User: The target is a DUF192 domain-containing protein from bacterium endosymbiont of Escarpia laminata, and the starting design is a 64-residue minibinder.
Target: MPAFVGVADDQESRLRGLSFRKKLGVNEGLLFIFPQEKILHIWMLNVEIPLDVAFFDQDRKLINIHSMEPDDGEKSYPSAKPALYALEMPQGWFSRNHLTTGATLHLSRPPSAQTRRFFSQY
Starting design: MIFYYLDPDGRLQRQEVEGLEDPDTIMVYVSNDPDLGEVVSVPPEDAPTDDPAEIRRFLLAALQ

A model of the two together, with the target as the first chain:
Amino acid sequence: MPAFVGVADDQESRLRGLSFRKKLGVNEGLLFIFPQEKILHIWMLNVEIPLDVAFFDQDRKLINIHSMEPDDGEKSYPSAKPALYALEMPQGWFSRNHLTTGATLHLSRPPSAQTRRFFSQY
Amino acid sequence: MIFYYLDPDGRLQRQEVEGLEDPDTIMVYVSNDPDLGEVVSVPPEDAPTDDPAEIRRFLLAALQ
């Protein structure tokens, strides 16, 4: 199942997350990438869209999923095991697509990372 | 923003992405198939043509 995601791979982007987002397409989300595998914690501070989060280990295998509601950051949602990735999608996305523990995350290979990031007409 | 990608059967797919304004948007794939290989996508502005058959060949070549 394809998803189209922003990437949060540094401290600032991970802290920002999807804060203040007003809308998100049904197959659109955010991929968190952490520098080291450890128990991850995700929160919903300033997030106004209901989300599900799936955690993946260093082998990109799905560990566990939480359903998350906007709650002004009061709850923390942990990975059940050390994880390297967290994928946030609109609530219900994983269950609707029959994705659960043991599913694999595949990152797309770009033709060129610089070209893909700042694409313009040739 | 529109993405072209190859599904697991090697078929060209087209997806409109509406809610993301981030130029760093990528495609990922989540699958129960443990044998799924690498996945590849391209935005239409980077495609060498607007012909679906040629876009498919471009993506297949990128997998090699």
How does the starting design sit, and what stands behind the answers?

Advisor: Every structure and every verdict here is computed, from a modelled interface, not measured. Whether any of these designs truly binds is unknown.

In the model, the binder's strand from I26 to S31 pairs by backbone with two stretches of the target: I26, V28 and V30 with the target's V5, A3 and M1, and M27, Y29 and S31 with its S108, H106 and T104. V30 also fills a nonpolar spot made by the target's F56, W93 and L99. To one side, binder F3, Y5, Q15 and V17 cover target F4, while E18, G19 and L20 make backbone H-bonds to target E28. To the other, binder E38 forms a salt bridge with target R109, P43 and E45 pack on target F119, and F58 on the binder's helix meets target P111. All swaps below are in the binder, and the starting design is the first reference.

User: Is S31T/L36I/G37Q, in the central strand and the loop after it, a favourable change for binding the target?

Advisor: Neutral, by prediction: neither favourable nor harmful. T31 keeps the backbone pairing with target T104. I36 still packs on target H106, as L36 does, and adds a backbone H-bond to it; Q37 adds another, and S41 gains an H-bond to target S108. The contacts don't explain why these additions bring no benefit. The reference stays as it is.

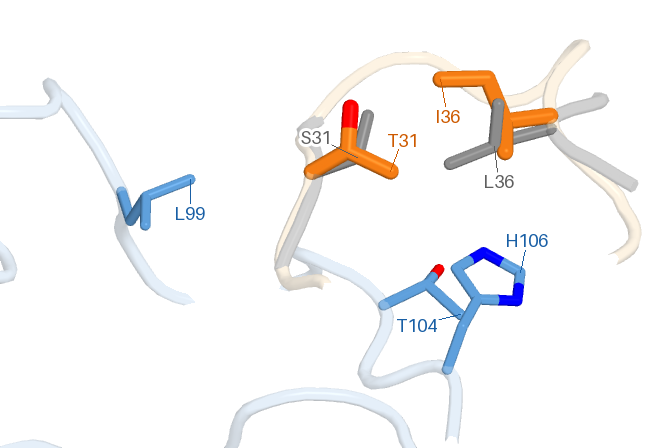
Close-up of S31T and L36I, with the old side chains gray, the new ones orange and target residues L99, T104 and H106 blue. Each close-up shows one of several predicted models, with close polar atoms joined by dashes; the discussion ignores those that don't recur across predictions.

User: In which direction does Q15Y/G19H/A47I shift affinity? Positions 15 and 19 lie on the target F4 and E28 side; 47 is in a loop at the far end.

Advisor: Upward; affinity is predicted to rise plainly. Q15 packs only on target F4, whereas Y15 covers F4, N27 and E28 and H-bonds to E28. H19 keeps the backbone H-bond to E28 and adds packing on target K23 and L24, though G19's bond to R21 goes. I47 has no steady target contact, like A47. The larger side chains at 15 and 19 probably help by covering more surface, but the three swaps aren't separated. This design becomes the reference.

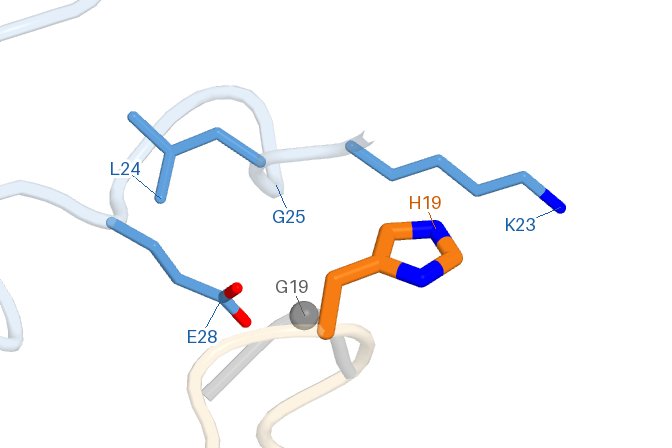
Close-up of G19H, with target residues K23, L24, G25 and E28.

User: Would L20A/E21T/E45D help or hurt? The first two sit in the loop beside target E28, the third in a loop near the helix.

Advisor: Neither, really, in the prediction. A20 loses L20's packing on target V5 and E28 and its backbone H-bond to E28. D22 also loses its salt bridge with target R21. In return, T21 packs on R21, V17 packs on E28, H19 gains a backbone H-bond to R21, and T49 reaches F119. D45, like E45, has no steady contact. Gains and losses may simply offset. The reference is unchanged.

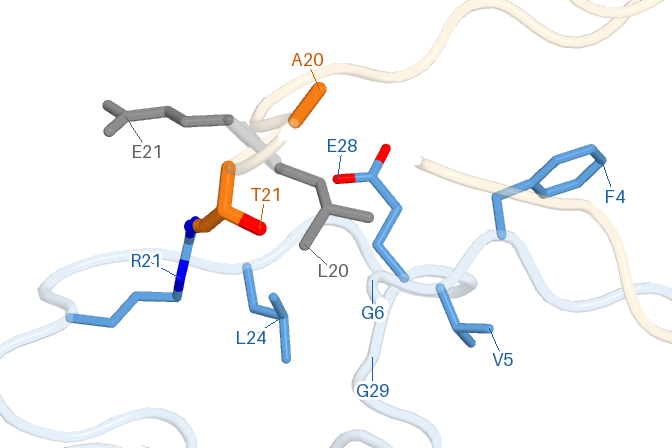
Close-up of L20A and E21T, with target residues F4, V5, G6, R21, L24, E28 and G29.

User: Is binding gained or reduced with F3I/N32R/F58L, which touch the first strand, the loop after the central strand, and the helix?

Advisor: Neither; predicted binding is about the same. I3 packs on target F4 just as F3 does. N32's side chain H-bonds to the backbone of target H98, while R32 only skims the surface from H98 to T101 and A103. L58 gives up F58's packing on target F119. The interface looks thinner, so the contacts don't explain the even result. The reference carries on without these swaps.

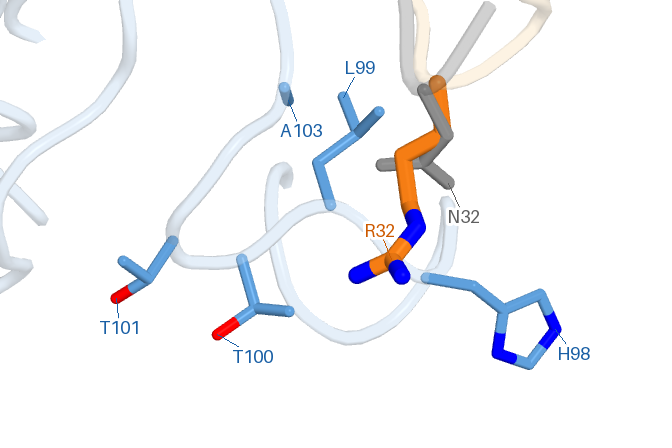
Close-up of N32R, with target residues H98, L99, T100, T101 and A103.

User: If we swap in V17I/D24N/Y29A, does the binder hold onto the target any differently? Position 29 is in the central strand.

Advisor: Not really; the predicted hold is the same. I17 packs on target F4, where V17 only brushes E28, and N24 stays as marginal as D24. A29 loses Y29's packing on target M1 and P2 and its side-chain H-bond to the M1 backbone, yet keeps the backbone pairing with H106. That pairing may matter more here than the ring. The reference stays put.

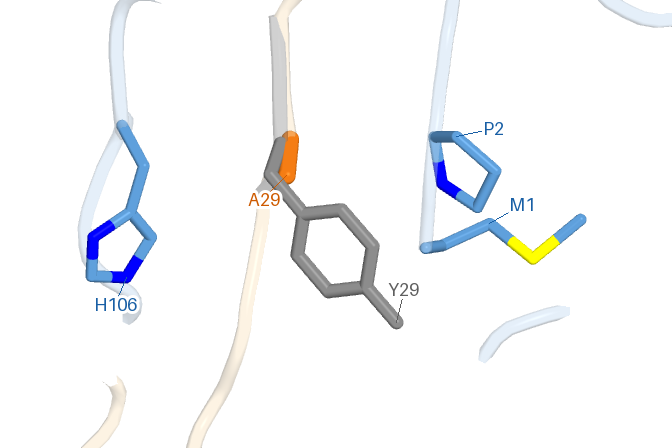
Close-up of Y29A, with target residues M1, P2 and H106.

User: Is E38P/P44A/E54V favourable? Position 38 faces target R109, 44 is in a loop, and 54 is on the helix.

Advisor: Yes, favourable, and by a large predicted margin. It comes despite a loss: E38 packs on R109 and forms a salt bridge with it, while P38 has no steady contact. A44 touches nothing, as P44 does, and V54 only grazes target F118 and F119. Elsewhere, I47 and T49 now pack on F119, and R57 H-bonds to target Y122. Better cover of this aromatic tail may outweigh one salt bridge, though no single swap can take the credit. This design is the new reference.

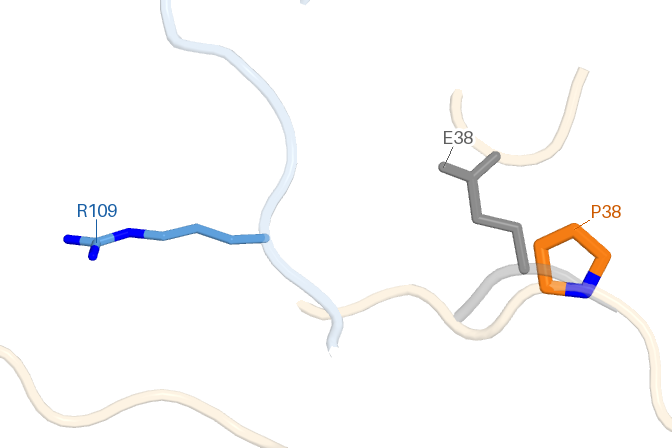
Close-up of E38P, with target residue R109.

User: Which way does E16V/E21T/A53D shift affinity? None of the three positions has a firm target contact.

Advisor: Downward; a large drop is predicted. The model no longer settles on a reliable placement, so new contacts can't be read. E21T already appears in a neutral design, which makes it a less likely culprit. A53D puts a charge on the helix and may be the trouble, but E16V is untested apart from it. The reference is kept.

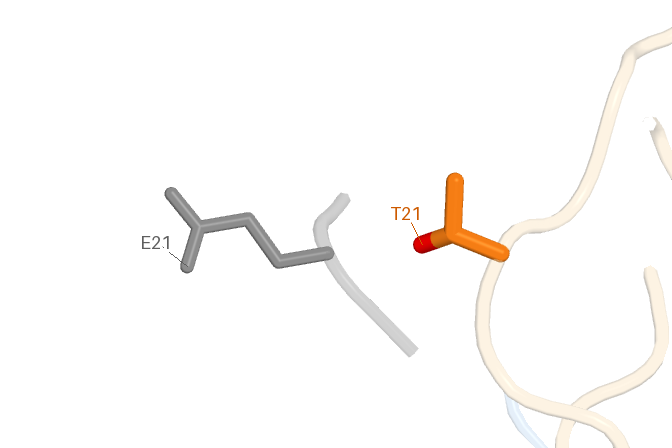
Close-up of E21T, laid onto the earlier design's pose, with no target residue close enough to be drawn.

User: Would V17Y/S41N/V54W help or hurt? They lie beside target F4, near target S108, and on the helix facing the target's tail.

Advisor: Hurt, and badly, according to the prediction. Taken singly, the new contacts look good: Y17 packs on F4, N41 H-bonds to S108, and W54 packs on F119 and Y122. But I47, P48 and T49 all lose their packing on F119, while A61 gains F119 and A62 gains P111. The bulky W54 may displace the neighbours that cover the tail, though the swaps come together. The reference doesn't move.

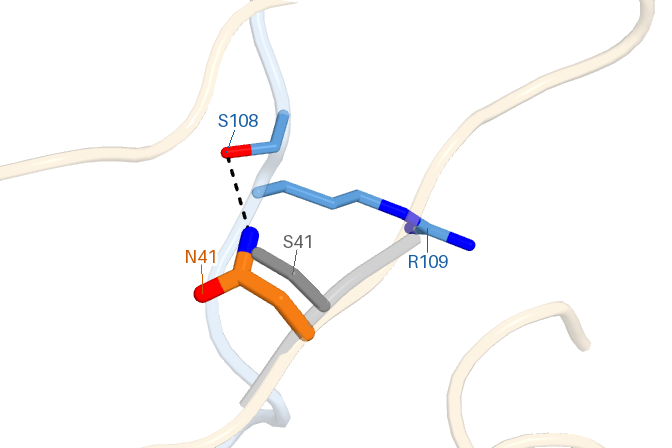
Close-up of S41N, with target residues S108 and R109.

User: Is binding gained or reduced with E18M/D24R/V30N? Positions 18 and 24 are in loops; 30 is in the central strand.

Advisor: Reduced, by a wide predicted margin, with no dependable pose to inspect. In the reference, E18 packs on target G25 and makes a backbone H-bond to E28, D24 sits loosely by V5 and V7, and V30 packs on F56, W93 and L99. A polar asparagine probably suits that nonpolar spot poorly, but the other two swaps could share the blame. The reference remains.

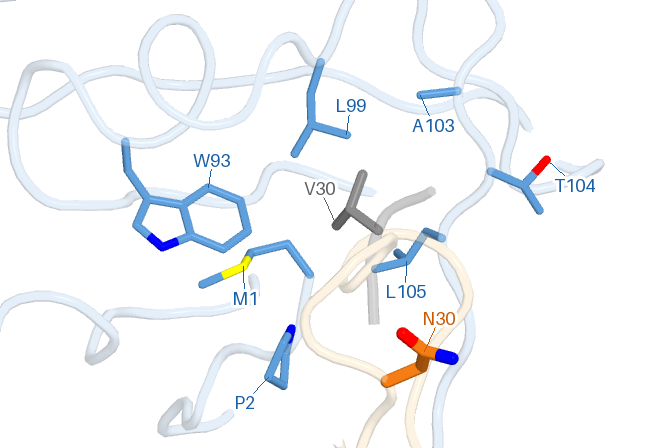
Close-up of V30N, laid onto the earlier design's pose, with target residues M1, P2, W93, L99, A103, T104 and L105.

User: With Y15S/D22Y/N32Q, does the binder hold on any differently?

Advisor: Not really; it's predicted to hold about as well. S15 keeps the packing on target F4 but loses Y15's contact and H-bond with E28. Y22 packs on target L30 as well as G6, and its side chain H-bonds to the G17 backbone. Q32 trades N32's bond to the H98 backbone for bonds to the backbones of T100 and T101. New contacts may make up for those lost. The reference stays the same.

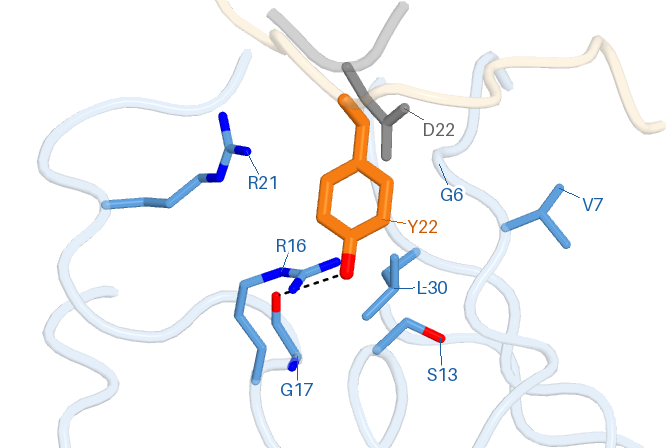
Close-up of D22Y, with target residues G6, V7, S13, R16, G17, R21 and L30.

User: Is Y5V/D22E/G37D a favourable change? Position 5 is in the first strand; the other two are in loops.

Advisor: No, strongly unfavourable by prediction, and the modelled pose falls apart. Y5 packs on target P2 and F4, D22 packs on G6, and G37 lies close to H106. Valine is smaller than tyrosine and would probably cover less of P2 and F4, but nothing here isolates Y5V from its companions. The reference holds.

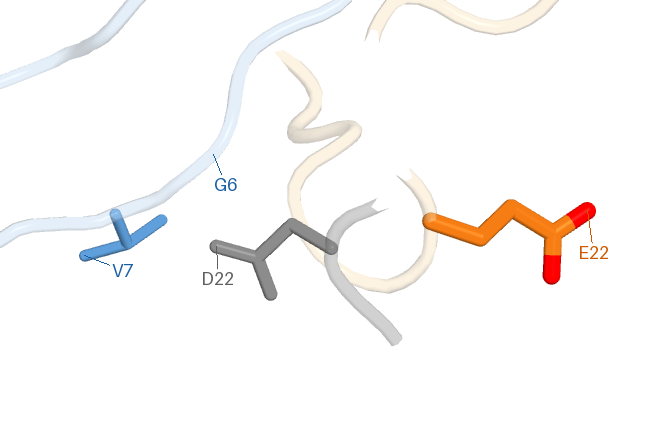
Close-up of D22E, laid onto the earlier design's pose, with target residues G6 and V7.

User: In which direction does Y15L/H19W/V30Q shift affinity?

Advisor: Downward, and far, in the prediction; again there is no trustworthy pose. Y15L removes the H-bond to target E28, but so does Y15S in a neutral design, so that loss alone is a weak explanation. V30Q, like V30N, puts a polar amide against F56, W93 and L99, which is a likelier problem. H19W, where H19 packs on K23 and L24, can't be ruled out. The reference is retained.

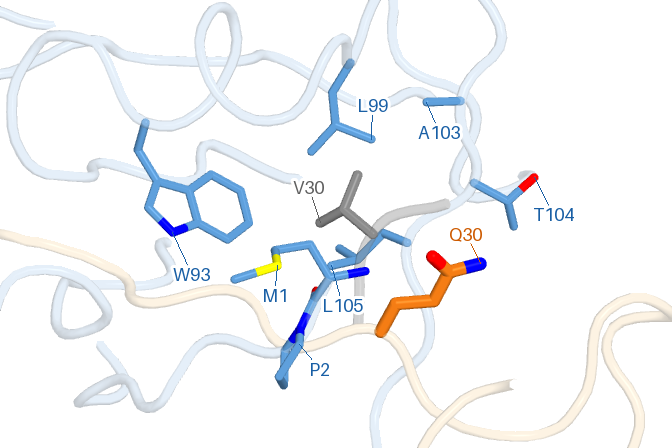
Close-up of V30Q, laid onto the earlier design's pose, with target residues M1, P2, W93, L99, A103, T104 and L105.

User: Would G10R/E16V/E21T help or hurt? Positions 10 and 16 are in the second strand, and 21 is in the loop after it.

Advisor: Help; a plain gain is predicted. The swapped residues do little directly: R10 and T21 have no steady contact, and V16 just grazes target E28. Nearby, Y15 moves its packing and H-bond from E28 to N27, V17 packs on F4, and E18 loses G25. The contacts don't really explain the gain. E16V/E21T does badly alongside A53D and well alongside G10R, so A53D looks suspect, though G10R could also be a rescue. This design becomes the reference.

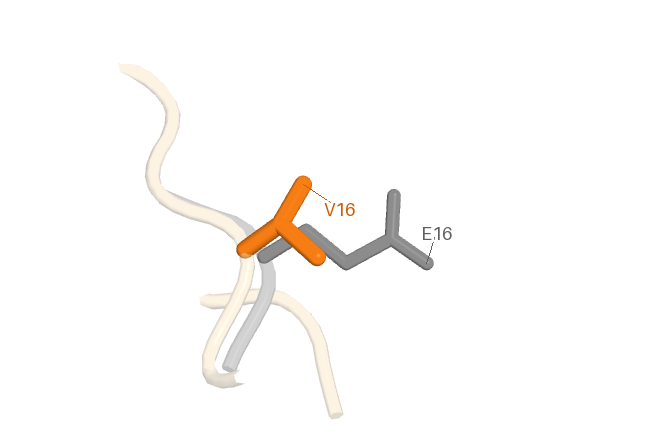
Close-up of E16V, with no target residue close enough to be drawn.

User: Is binding gained or reduced with E18Y/L20E/V39E? Two sit beside target E28, the third beside H106 and S108.

Advisor: Reduced, severely, in the prediction, and the model finds no convincing pose. L20 packs on target V5 and E28. L20A sits in a neutral design, so lost size seems tolerable; L20E instead brings a negative charge up to E28, which probably repels it. E18Y and V39E may add to the damage. The reference is untouched.

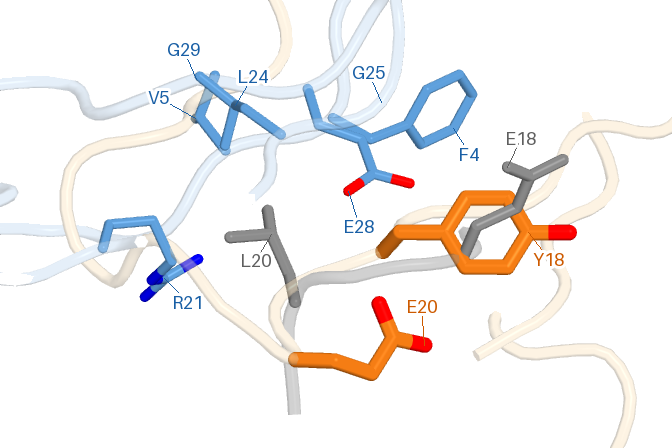
Close-up of L20E and E18Y, laid onto the earlier design's pose, with target residues F4, V5, R21, L24, G25, E28 and G29.

User: If we swap in Y15N/P38E/F58L, does the binder hold on any differently?

Advisor: Yes, it's predicted to lose hold heavily. N15 keeps target F4 but drops N27. E38 regains the salt bridge with R109, where P38 only packs. L58 keeps P111, T115 and F119 but loses F118, while P48 lets go of F119 and R57 of Y122. V28 gains L87. The salt bridge evidently doesn't make up for the rest, perhaps because nonpolar cover of the tail shrinks. The reference stands.

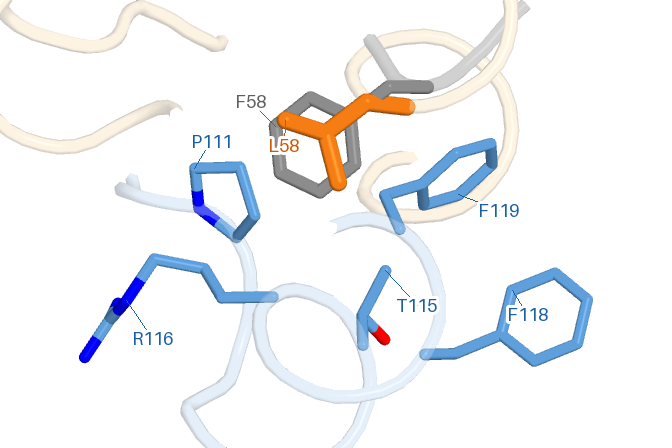
Close-up of F58L, with target residues P111, T115, R116, F118 and F119.

User: Is N32D/L36I/F58I favourable?

Advisor: No, plainly unfavourable by prediction. D32 loses N32's H-bond to the H98 backbone. I36 packs on H106 as before, and L36I also appears in a neutral design. I58 keeps only F119, giving up P111, T115 and F118; I47 loses F119 and R57 loses Y122, though V28 gains L87. The smaller, non-aromatic I58 probably covers the tail less well, but N32D may contribute. The reference is still the same design.

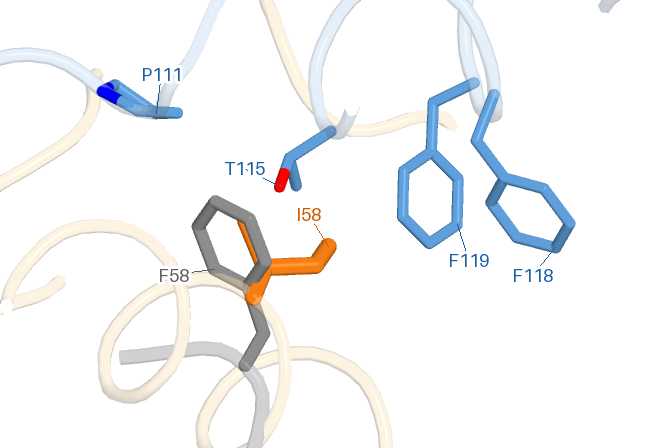
Close-up of F58I, with target residues P111, T115, F118 and F119.

User: Which way does Y29M/V39Y/V40N shift affinity? All three are near target H106 to R109 or the strand beside it.

Advisor: Downward; a large fall is predicted. M29 still packs on M1 and P2, adds H106 and keeps the backbone pairing, but loses the side-chain H-bond to M1. Y39 bonds to the H106 backbone through its side chain, yet the backbone pairing with R109 disappears, as does M27's with S108. N40 stays marginal. Lost backbone pairing may be what costs most, though the swaps aren't separated. The reference isn't replaced.

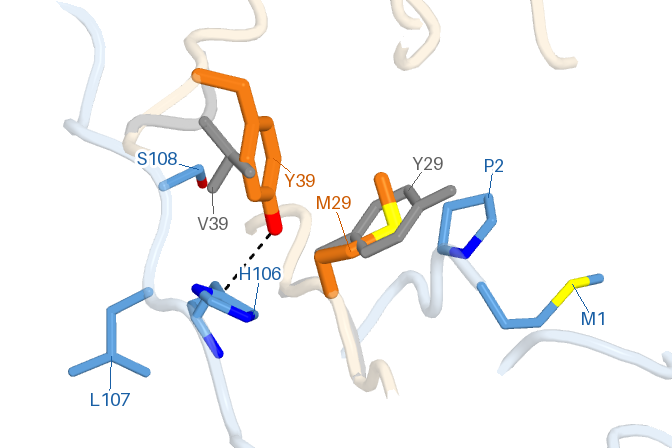
Close-up of Y29M and V39Y, with target residues M1, P2, H106, L107 and S108.

User: Which design is the overall best, then, and what does this target want from a binder?

Advisor: The best is the G10R/E16V/E21T design, which also carries Q15Y/G19H/A47I and E38P/P44A/E54V. It is predicted to bind far better than the starting design.
Final design: MIFYYLDPDRRLQRYVVEHLTDPDTIMVYVSNDPDLGPVVSVPAEDIPTDDPAVIRRFLLAALQ

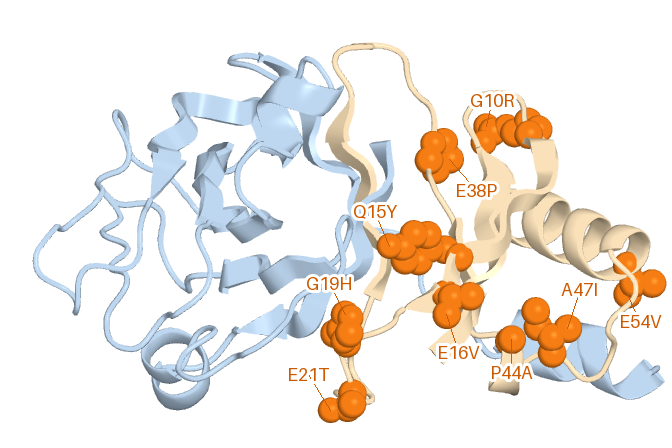
The whole final complex, target pale blue and binder pale orange, with the side chains that differ from the start as orange spheres.

The predictions favor a central strand, 26 to 31, that keeps its backbone pairing on both sides. V30 should stay nonpolar against target F56, W93 and L99: both polar swaps there fall in failing designs, though never alone. Y29 is more forgiving, since alanine is tolerated in one combination.

Around target F4 and E28, they favor broad side chains at 5, 15 and 19. Y15 is useful but not essential, as serine passes in one design. Position 20 can shrink to alanine, but a negative charge facing E28 is best avoided.

At the target's tail, F118, F119 and Y122 want nonpolar and aromatic cover from I47, P48, V54 and F58, with R57 bonding to Y122. F58 is best left aromatic: leucine is neutral in an earlier design, but leucine and isoleucine both sit in worse ones later. Tryptophan at 54 looks risky. The salt bridge to R109 seems dispensable, with P38 preferred in the designs tried. At 32, asparagine or glutamine can bond to the target's loop backbone, arginine is tolerated, and aspartate is doubtful.

Most swaps were tested in threes, so these are leanings to test one at a time, not settled rules.